Side-chain replacements in a minibinder against a Tilletia RlpA-like protein

The surface covered by the binder consisted mostly of loops, together with a short stretch of strand and a little helix. It belonged to the RlpA-like protein double-psi beta-barrel domain-containing protein from Tilletia, and the binder was a 74-residue minibinder. All structures and binding effects described here were predicted by computation, and none is an experimental finding.

Target sequence: MQLFTLASLILAFAAATTSARDTSNPACDRPDGSVSTKTRQTSQPVVYIPPGSGACEFEYTNEDLGVCVSPGYVHSGYANHCGAKVQVSYGGQTVQVKVVDVCGAASDCDDLFLTEKAFKQLGGSTAKGRLDGPVTWNFVN

Starting binder: MLVNPRIKSIELGPETPGGREAIVYDEDGNELYKLVFWRDPAGELAYRIAEFPSDDFDLLRAAVAIVEELIRSQ

A model of the two together, with the target as the first chain:
Amino acid sequence: MQLFTLASLILAFAAATTSARDTSNPACDRPDGSVSTKTRQTSQPVVYIPPGSGACEFEYTNEDLGVCVSPGYVHSGYANHCGAKVQVSYGGQTVQVKVVDVCGAASDCDDLFLTEKAFKQLGGSTAKGRLDGPVTWNFVN
Amino acid sequence: MLVNPRIKSIELGPETPGGREAIVYDEDGNELYKLVFWRDPAGELAYRIAEFPSDDFDLLRAAVAIVEELIRSQ
């Protein structure tokens, strides 16, 4: 068992000031497990993800059209949104993808990462590795 | 330098093409999270969760921040 030895008196993080969520289960879906089809906008740069598998138990490659979403849409205590269809728009281009994995910070329901194919269809450059502006997206059906 | 009283230790795996595994343990030695980190082409860290997430998302965010600091310190 490894220990960090320093007498860490001074805070590592600020006191929590949560406004919209004060439950022990800060889900991104509604209490009944459904999701809103409203248009969302990312707050962080959209990057592409390497091939793999994860919490949704799909194996996906650079040739699949997939999206990785916040843990708040995929959790064991609620309706599982793995495989859900998502429409993503950027720069006048639109791509339809499915939820294949769980990525990113848990509290940011509006952020997503894309498989390489989806990222490129939206005009992303793998040399740059990110989209330089907000991406809009929504669940479909 | 970052610390959290619920997080006792972190076990970092080797670099692989699929990323770098990080296992986060609590004060009793129980696994809290298994995460996989990778760098995008710009060099920024990203992560995914290897299993379904727990309901304690504030703790998850703290764990991610600590692991990122450890990775960047190497």

Each design was made from, and compared with, the baseline, meaning the best binder up to that point. Replacements always refer to the binder.

(1) p.Arg48Asp replaced an arginine in strand 4 that lay loosely against target Ser53, Tyr60, Asp101 and their neighbours. Predicted association was disfavored relative to the baseline. No reliable pose emerged, possibly because the new carboxylate was repelled by target Asp101.

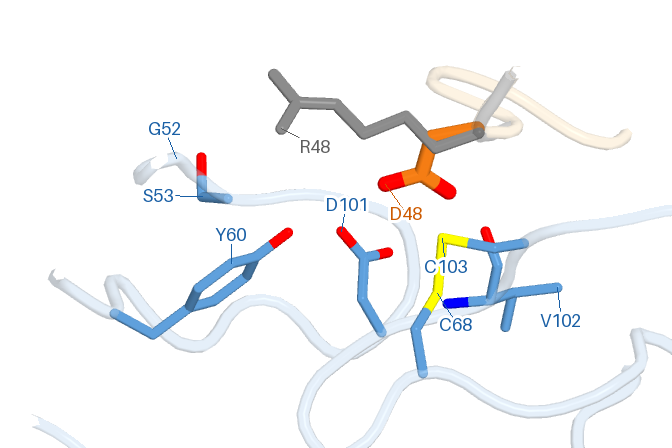
p.Arg48Asp near target Ser53, Tyr60 and Asp101, with the old side chain gray, the new one orange and target residues blue. Dashes in these pictures mark polar contacts in a single prediction; the description keeps to bonds found in a majority of the models.

(2) p.Arg48Ile put a branched hydrocarbon in place of the same arginine near target Asp101. The binder was expected to grip more loosely than the baseline. It could not be placed with confidence, suggesting that hydrophobic bulk was no substitute for a long, positive side chain.

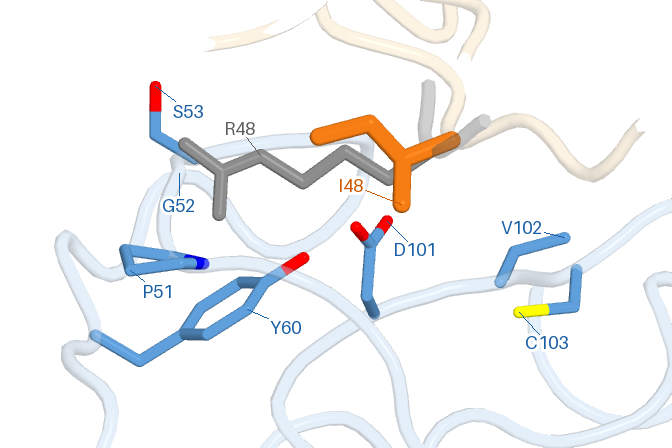
p.Arg48Ile near target Tyr60, Asp101 and Cys103.

(3) p.Ala42Glu changed a loop alanine that grazed target Lys128 and Arg130. The variant was predicted to bind less tightly than the baseline. Its pose was uncertain, and the nearby positive charges, which might have suited glutamate, offered no explanation.

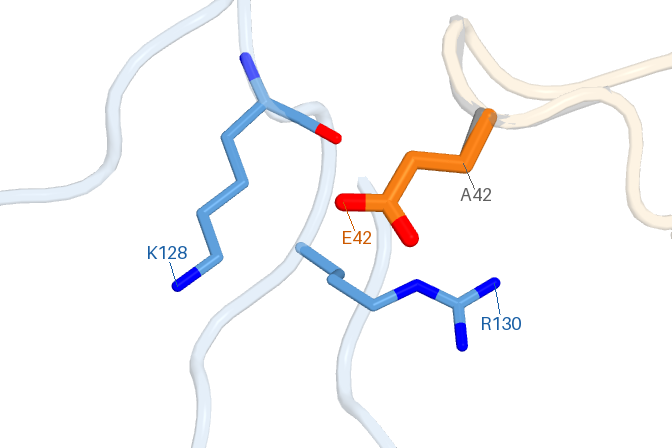
p.Ala42Glu near target Lys128 and Arg130.

(4) p.Pro53Asn altered a loop proline with no persistent target contact. Modelled association was on par with the baseline. The pose moved, but asparagine also found no partner, which probably explained the indifference.

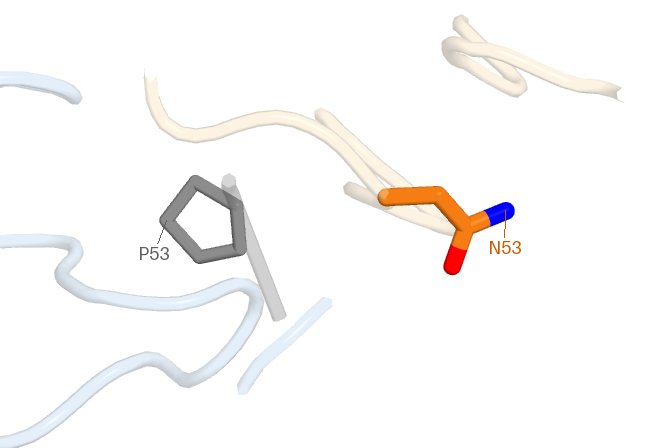
p.Pro53Asn, with no target residue close enough to draw.

(5) p.Ala46His + p.Phe52Gln changed a strand 4 alanine resting on target Phe113 and a loop phenylalanine lying against target Ala55, Val74 and Asn80. With both made, the binder was predicted to grip far more tightly, and it became the baseline. His46 reached target Val47 as well as Phe113, Gln52 had no lasting contact, and binder Arg48 settled against target Cys103. The imidazole may have filled space that alanine left open, but neither replacement was tested alone.

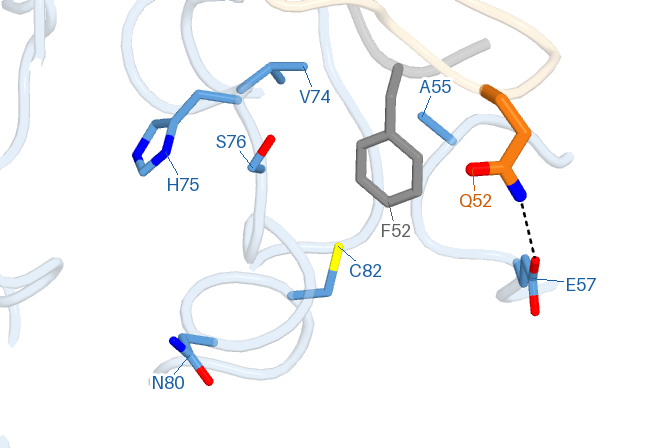
p.Phe52Gln near target Ala55, Val74 and Asn80.

(6) p.Arg61Gln replaced a helix 1 arginine that was hydrogen-bonded to target Asn25. The variant was expected to bind as well as the baseline and was not kept. Gln61 only brushed target Ser107, and binder Asp55 lost its hydrogen bonds to target Ser76, so these polar links apparently added little net benefit.

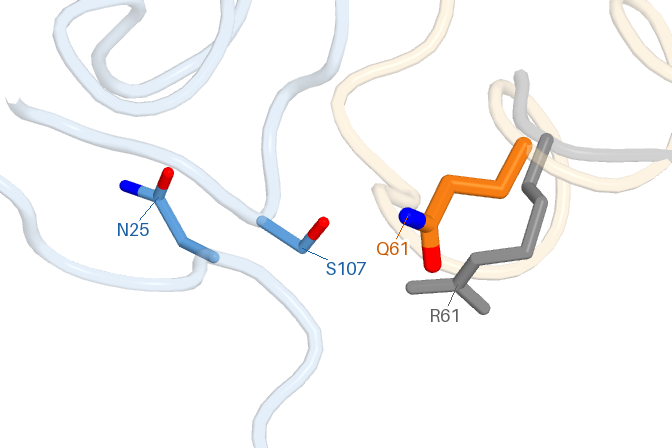
p.Arg61Gln near target Asn25 and Ser107.

(7) p.Phe57Val removed a helix 1 ring that lay against target Asn25, Pro71, Gly72 and Ala106. Computed association was disfavored relative to the baseline. In a shifted pose, valine retained only target Asn25 and Ala106, and was probably too short to span the patch.

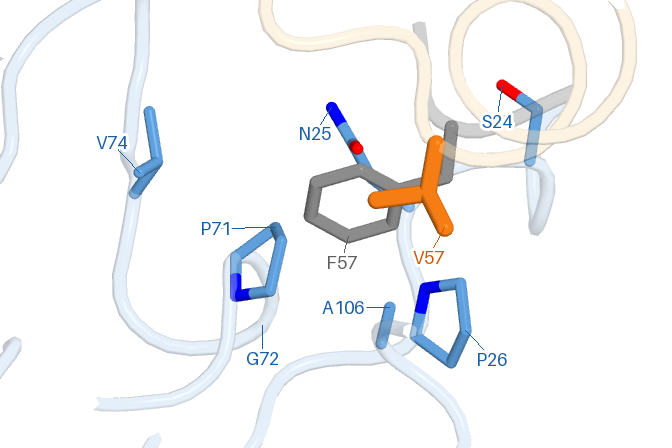
p.Phe57Val near target Asn25, Pro71, Gly72 and Ala106.

(8) p.Ala42Tyr + p.Asp55Thr changed two loop residues: the alanine had no stable contact, while the aspartate touched target His75 and hydrogen-bonded to Ser76. The predicted grip was looser than that of the baseline. Tyr42 leaned on target Arg130, whereas Thr55 merely skimmed the target loop from His75 to Gly77. Either replacement could have been responsible.

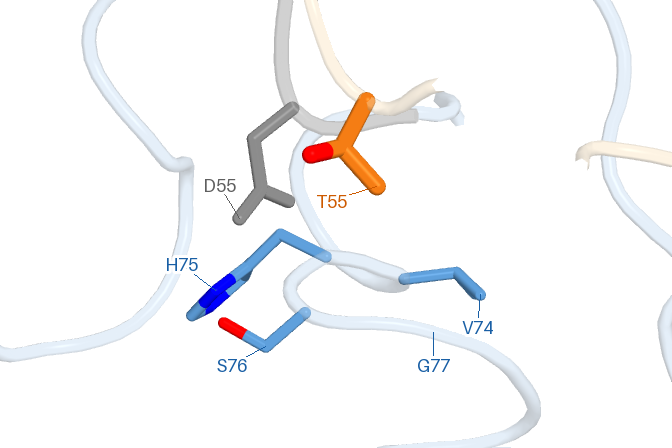
p.Asp55Thr near target His75, Ser76 and Gly77.

(9) p.Pro41Ala + p.Pro53Val removed two loop prolines, the first seated on target Lys128 and Gly129, the second now on target Val74. The variant was predicted to bind far less tightly than the baseline. Ala41 kept only glancing contact, Val53 held none, and the binder shifted. Lost packing and greater loop flexibility were plausible causes, with each proline's share unknown.

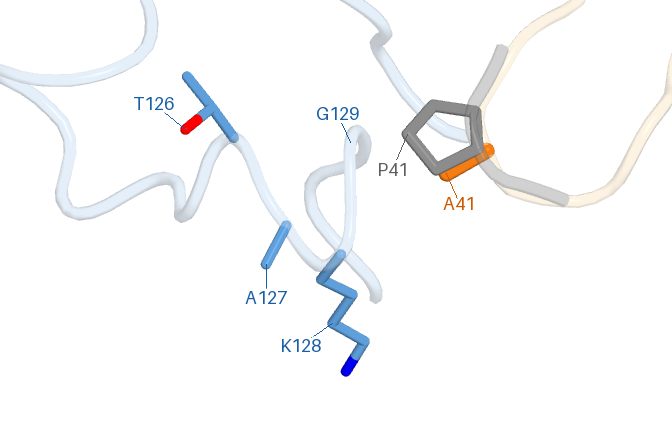
p.Pro41Ala near target Ala127, Lys128 and Gly129.

(10) p.Arg48Gln + p.Pro53Asn replaced the proline on target Val74 and the strand 4 arginine, which by now formed a salt bridge with target Asp101, bonded to the Ser53 backbone and touched Cys103. Predicted association was strongly disfavored relative to the baseline. No dependable pose was found. Loss of the positive charge was a plausible cause, although p.Pro53Asn had been tested alone only on the earlier baseline.

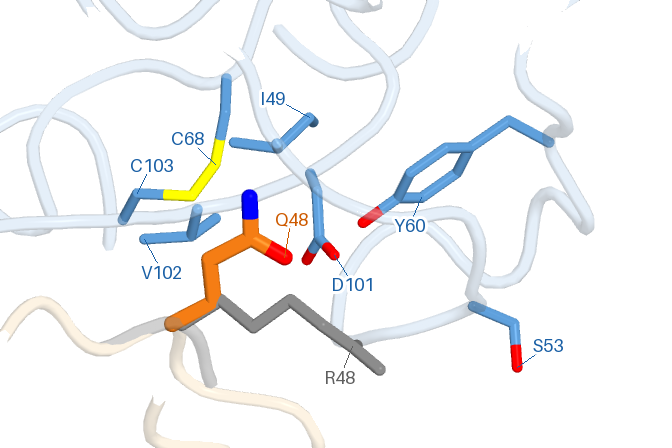
p.Arg48Gln near target Ser53, Asp101 and Cys103.

(11) p.Asp55Leu exchanged the loop aspartate at target His75 and Ser76 for a nonpolar residue of similar shape. The binder was expected to grip about as tightly as the baseline, which was retained. Leucine rested on target His75 without bonding to Ser76, again suggesting that those hydrogen bonds were dispensable.

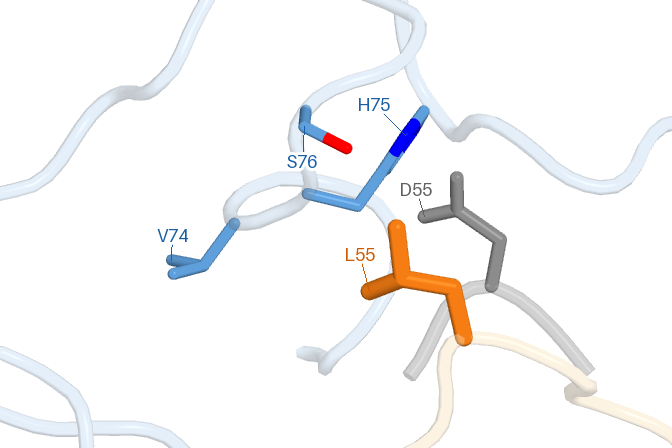
p.Asp55Leu near target Val74, His75 and Ser76.

(12) p.Arg48Glu reversed the charge of the arginine paired with target Asp101. The variant was predicted to bind far less tightly than the baseline. As with aspartate, no trustworthy pose resulted, consistent with a salt bridge giving way to repulsion.

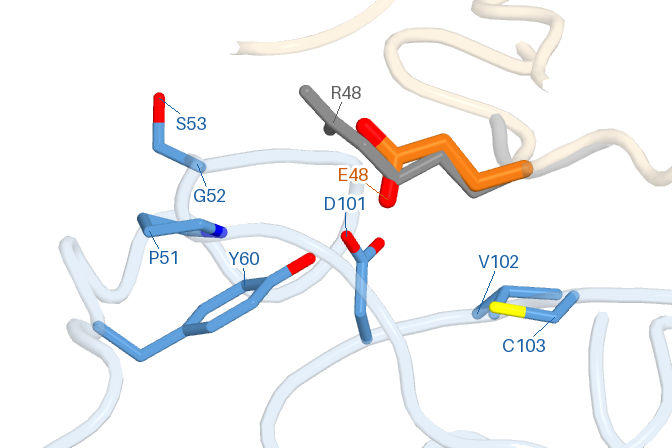
p.Arg48Glu near target Ser53, Tyr60 and Asp101.

(13) p.Gln52His altered a loop glutamine that had no regular partner on the target. Computed association matched the baseline, which stayed in place. Histidine was likewise unengaged, and a new contact between binder Ile66 and target Leu11 brought no evident gain.

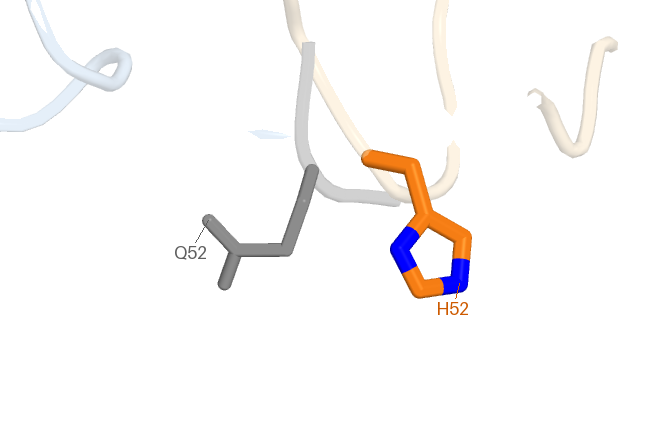
p.Gln52His, with no target residue within drawing distance.

(14) p.Arg48Lys shortened the basic side chain that engaged target Ser53, Asp101 and Cys103. Once it was made, the binder was predicted to grip far more tightly, and it became the baseline. Lysine kept the salt bridge and the Cys103 contact, packed against Asp101, and hydrogen-bonded to target Tyr60 and the Pro50 backbone. The pose shifted, bringing binder Gln52 and Pro53 onto target His75. The compact ammonium group probably fitted this polar site better than the broad guanidinium, while preserving the charge that every other replacement here had removed.

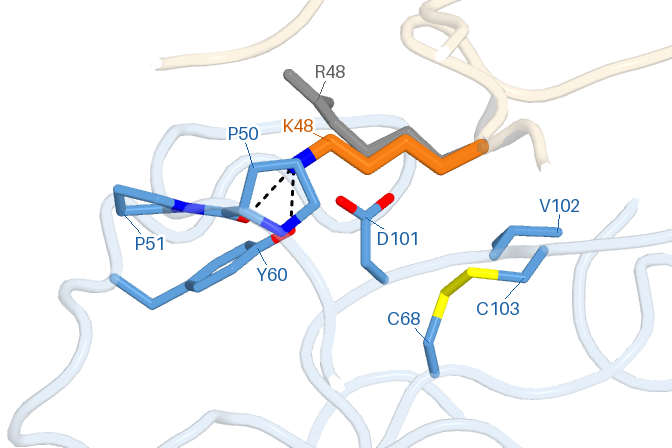
p.Arg48Lys near target Pro50, Tyr60, Asp101 and Cys103.

(15) p.Tyr47Val replaced a strand 4 tyrosine that lay on target Gly104, paired with it backbone to backbone, and made further hydrogen bonds to the Gly104 and Ala105 main chain. The variant was predicted to bind more tightly and was carried forward. Valine preserved the backbone pairing and packing, while binder Val64 reached target Ala105 and binder Arg61 bonded to the target Ala106 backbone. A smaller, strand-favoring residue may have let helix 1 settle closer, outweighing losses that included the salt bridge from binder Asp40 to target Arg130.

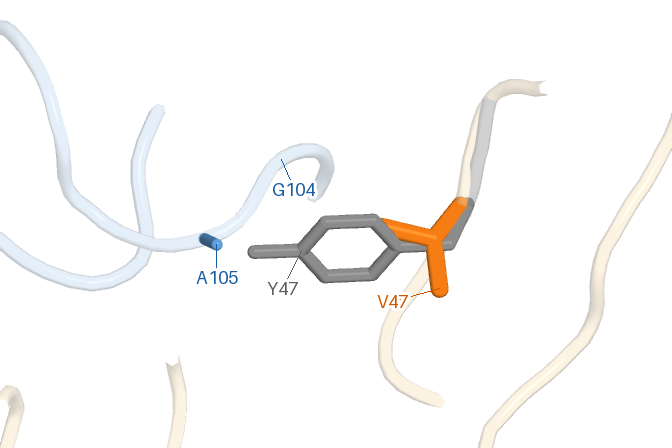
p.Tyr47Val near target Gly104 and Ala105.

(16) p.Phe57Leu replaced the helix 1 ring, which now spanned target Asn25, Pro26, Pro71, Gly72, His75 and Ala106. Modelled association was disfavored relative to the baseline. Leucine reached only target Pro26, Pro71 and Ala106 and, like valine, seemed to lack the necessary breadth.

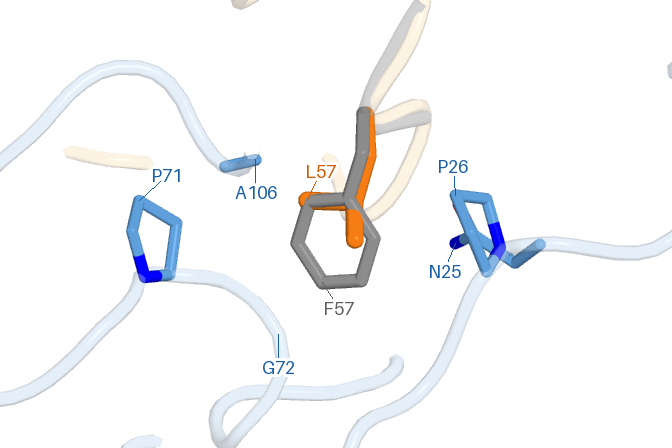
p.Phe57Leu near target Pro26, Pro71 and Ala106.

(17) p.Val64Ser put a small polar residue where a helix 1 valine met target Ala105. The expected grip was far looser than that of the baseline. Serine only grazed target Gly104, the pose moved, and binder Phe57 and Arg61 lost contacts with target Ala106. The valine's nonpolar contact may therefore have steadied the whole helix.

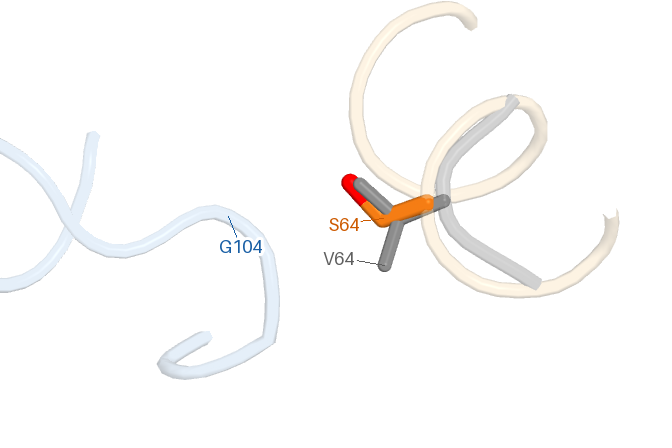
p.Val64Ser near target Gly104.

(18) p.Phe57Trp enlarged the ring covering the patch around target Pro71. The variant was predicted to bind as well as the baseline and was not adopted. Tryptophan kept all of phenylalanine's partners except target Pro26, supporting the inference that this patch suited a broad aromatic face.

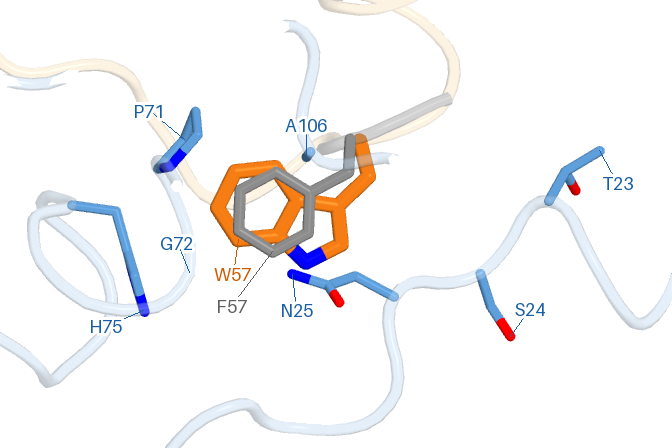
p.Phe57Trp near target Asn25, Pro71, Gly72, His75 and Ala106.

(19) p.Ala50Gly + p.Leu60Ile changed a loop alanine whose backbone paired with target Ala55 and a helix 1 leucine lodged against target Pro71 and Ala105. Predicted association was strongly disfavored relative to the baseline. Gly50 lost the backbone bond, Ile60 made no sustained contact, and the binder shifted. Glycine's flexibility, isoleucine's branching near the helix backbone, or both could have been the cause.

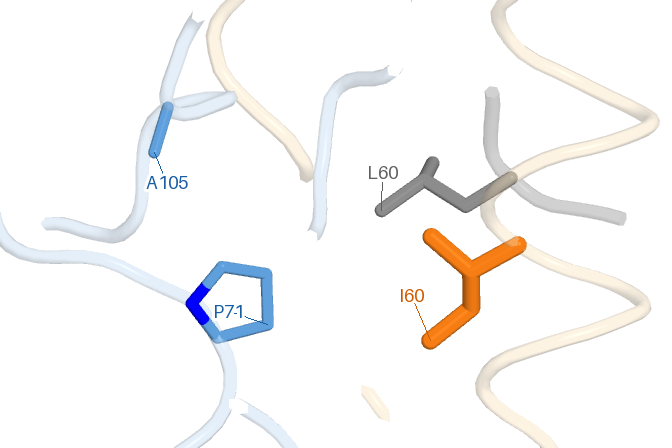
p.Leu60Ile near target Pro71 and Ala105.

The best binder overall was design 15, carrying p.Ala46His + p.Tyr47Val + p.Arg48Lys + p.Phe52Gln. It was predicted to bind far more tightly than the starting binder, and its interface was modelled with confidence.

Final binder: MLVNPRIKSIELGPETPGGREAIVYDEDGNELYKLVFWRDPAGELHVKIAEQPSDDFDLLRAAVAIVEELIRSQ

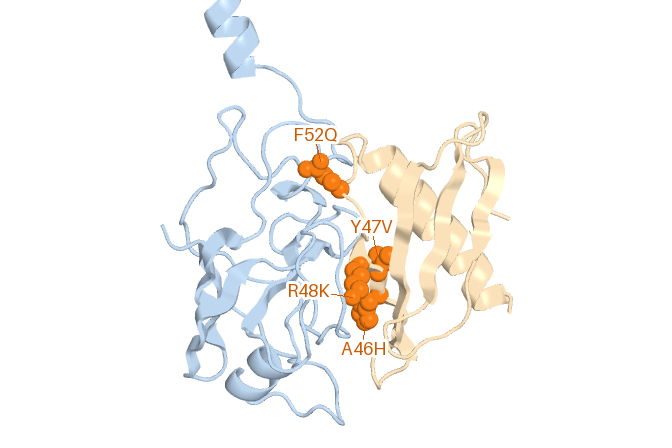
The final complex, with the target pale blue, the binder pale orange and side chains that differ from the start as orange spheres.

Taken together, the predictions favored a binder whose residues 47 to 50 paired backbone to backbone with target Gly104, Val102 and Ala55. Within that segment they favored valine over tyrosine at 47 and a positive side chain at 48, preferably lysine, near target Pro50, Tyr60 and Asp101. Alongside it, binder Trp38 and His46 covered target Phe113, and binder Pro41 rested on the target loop around Lys128, although His46 was supported only jointly with Gln52. On helix 1, they favored an aromatic ring at 57 over target Pro71 and nonpolar valine at 64 against target Ala105, with binder Leu60 touching both.

Binder positions 52, 53, 55 and 61 each tolerated the replacement tried there alone. The predictions argued against acidic or uncharged residues at 48, glutamate at 42, smaller aliphatic residues at 57 and serine at 64, as well as the paired replacements tried at 42 and 55, 41 and 53, and 50 and 60.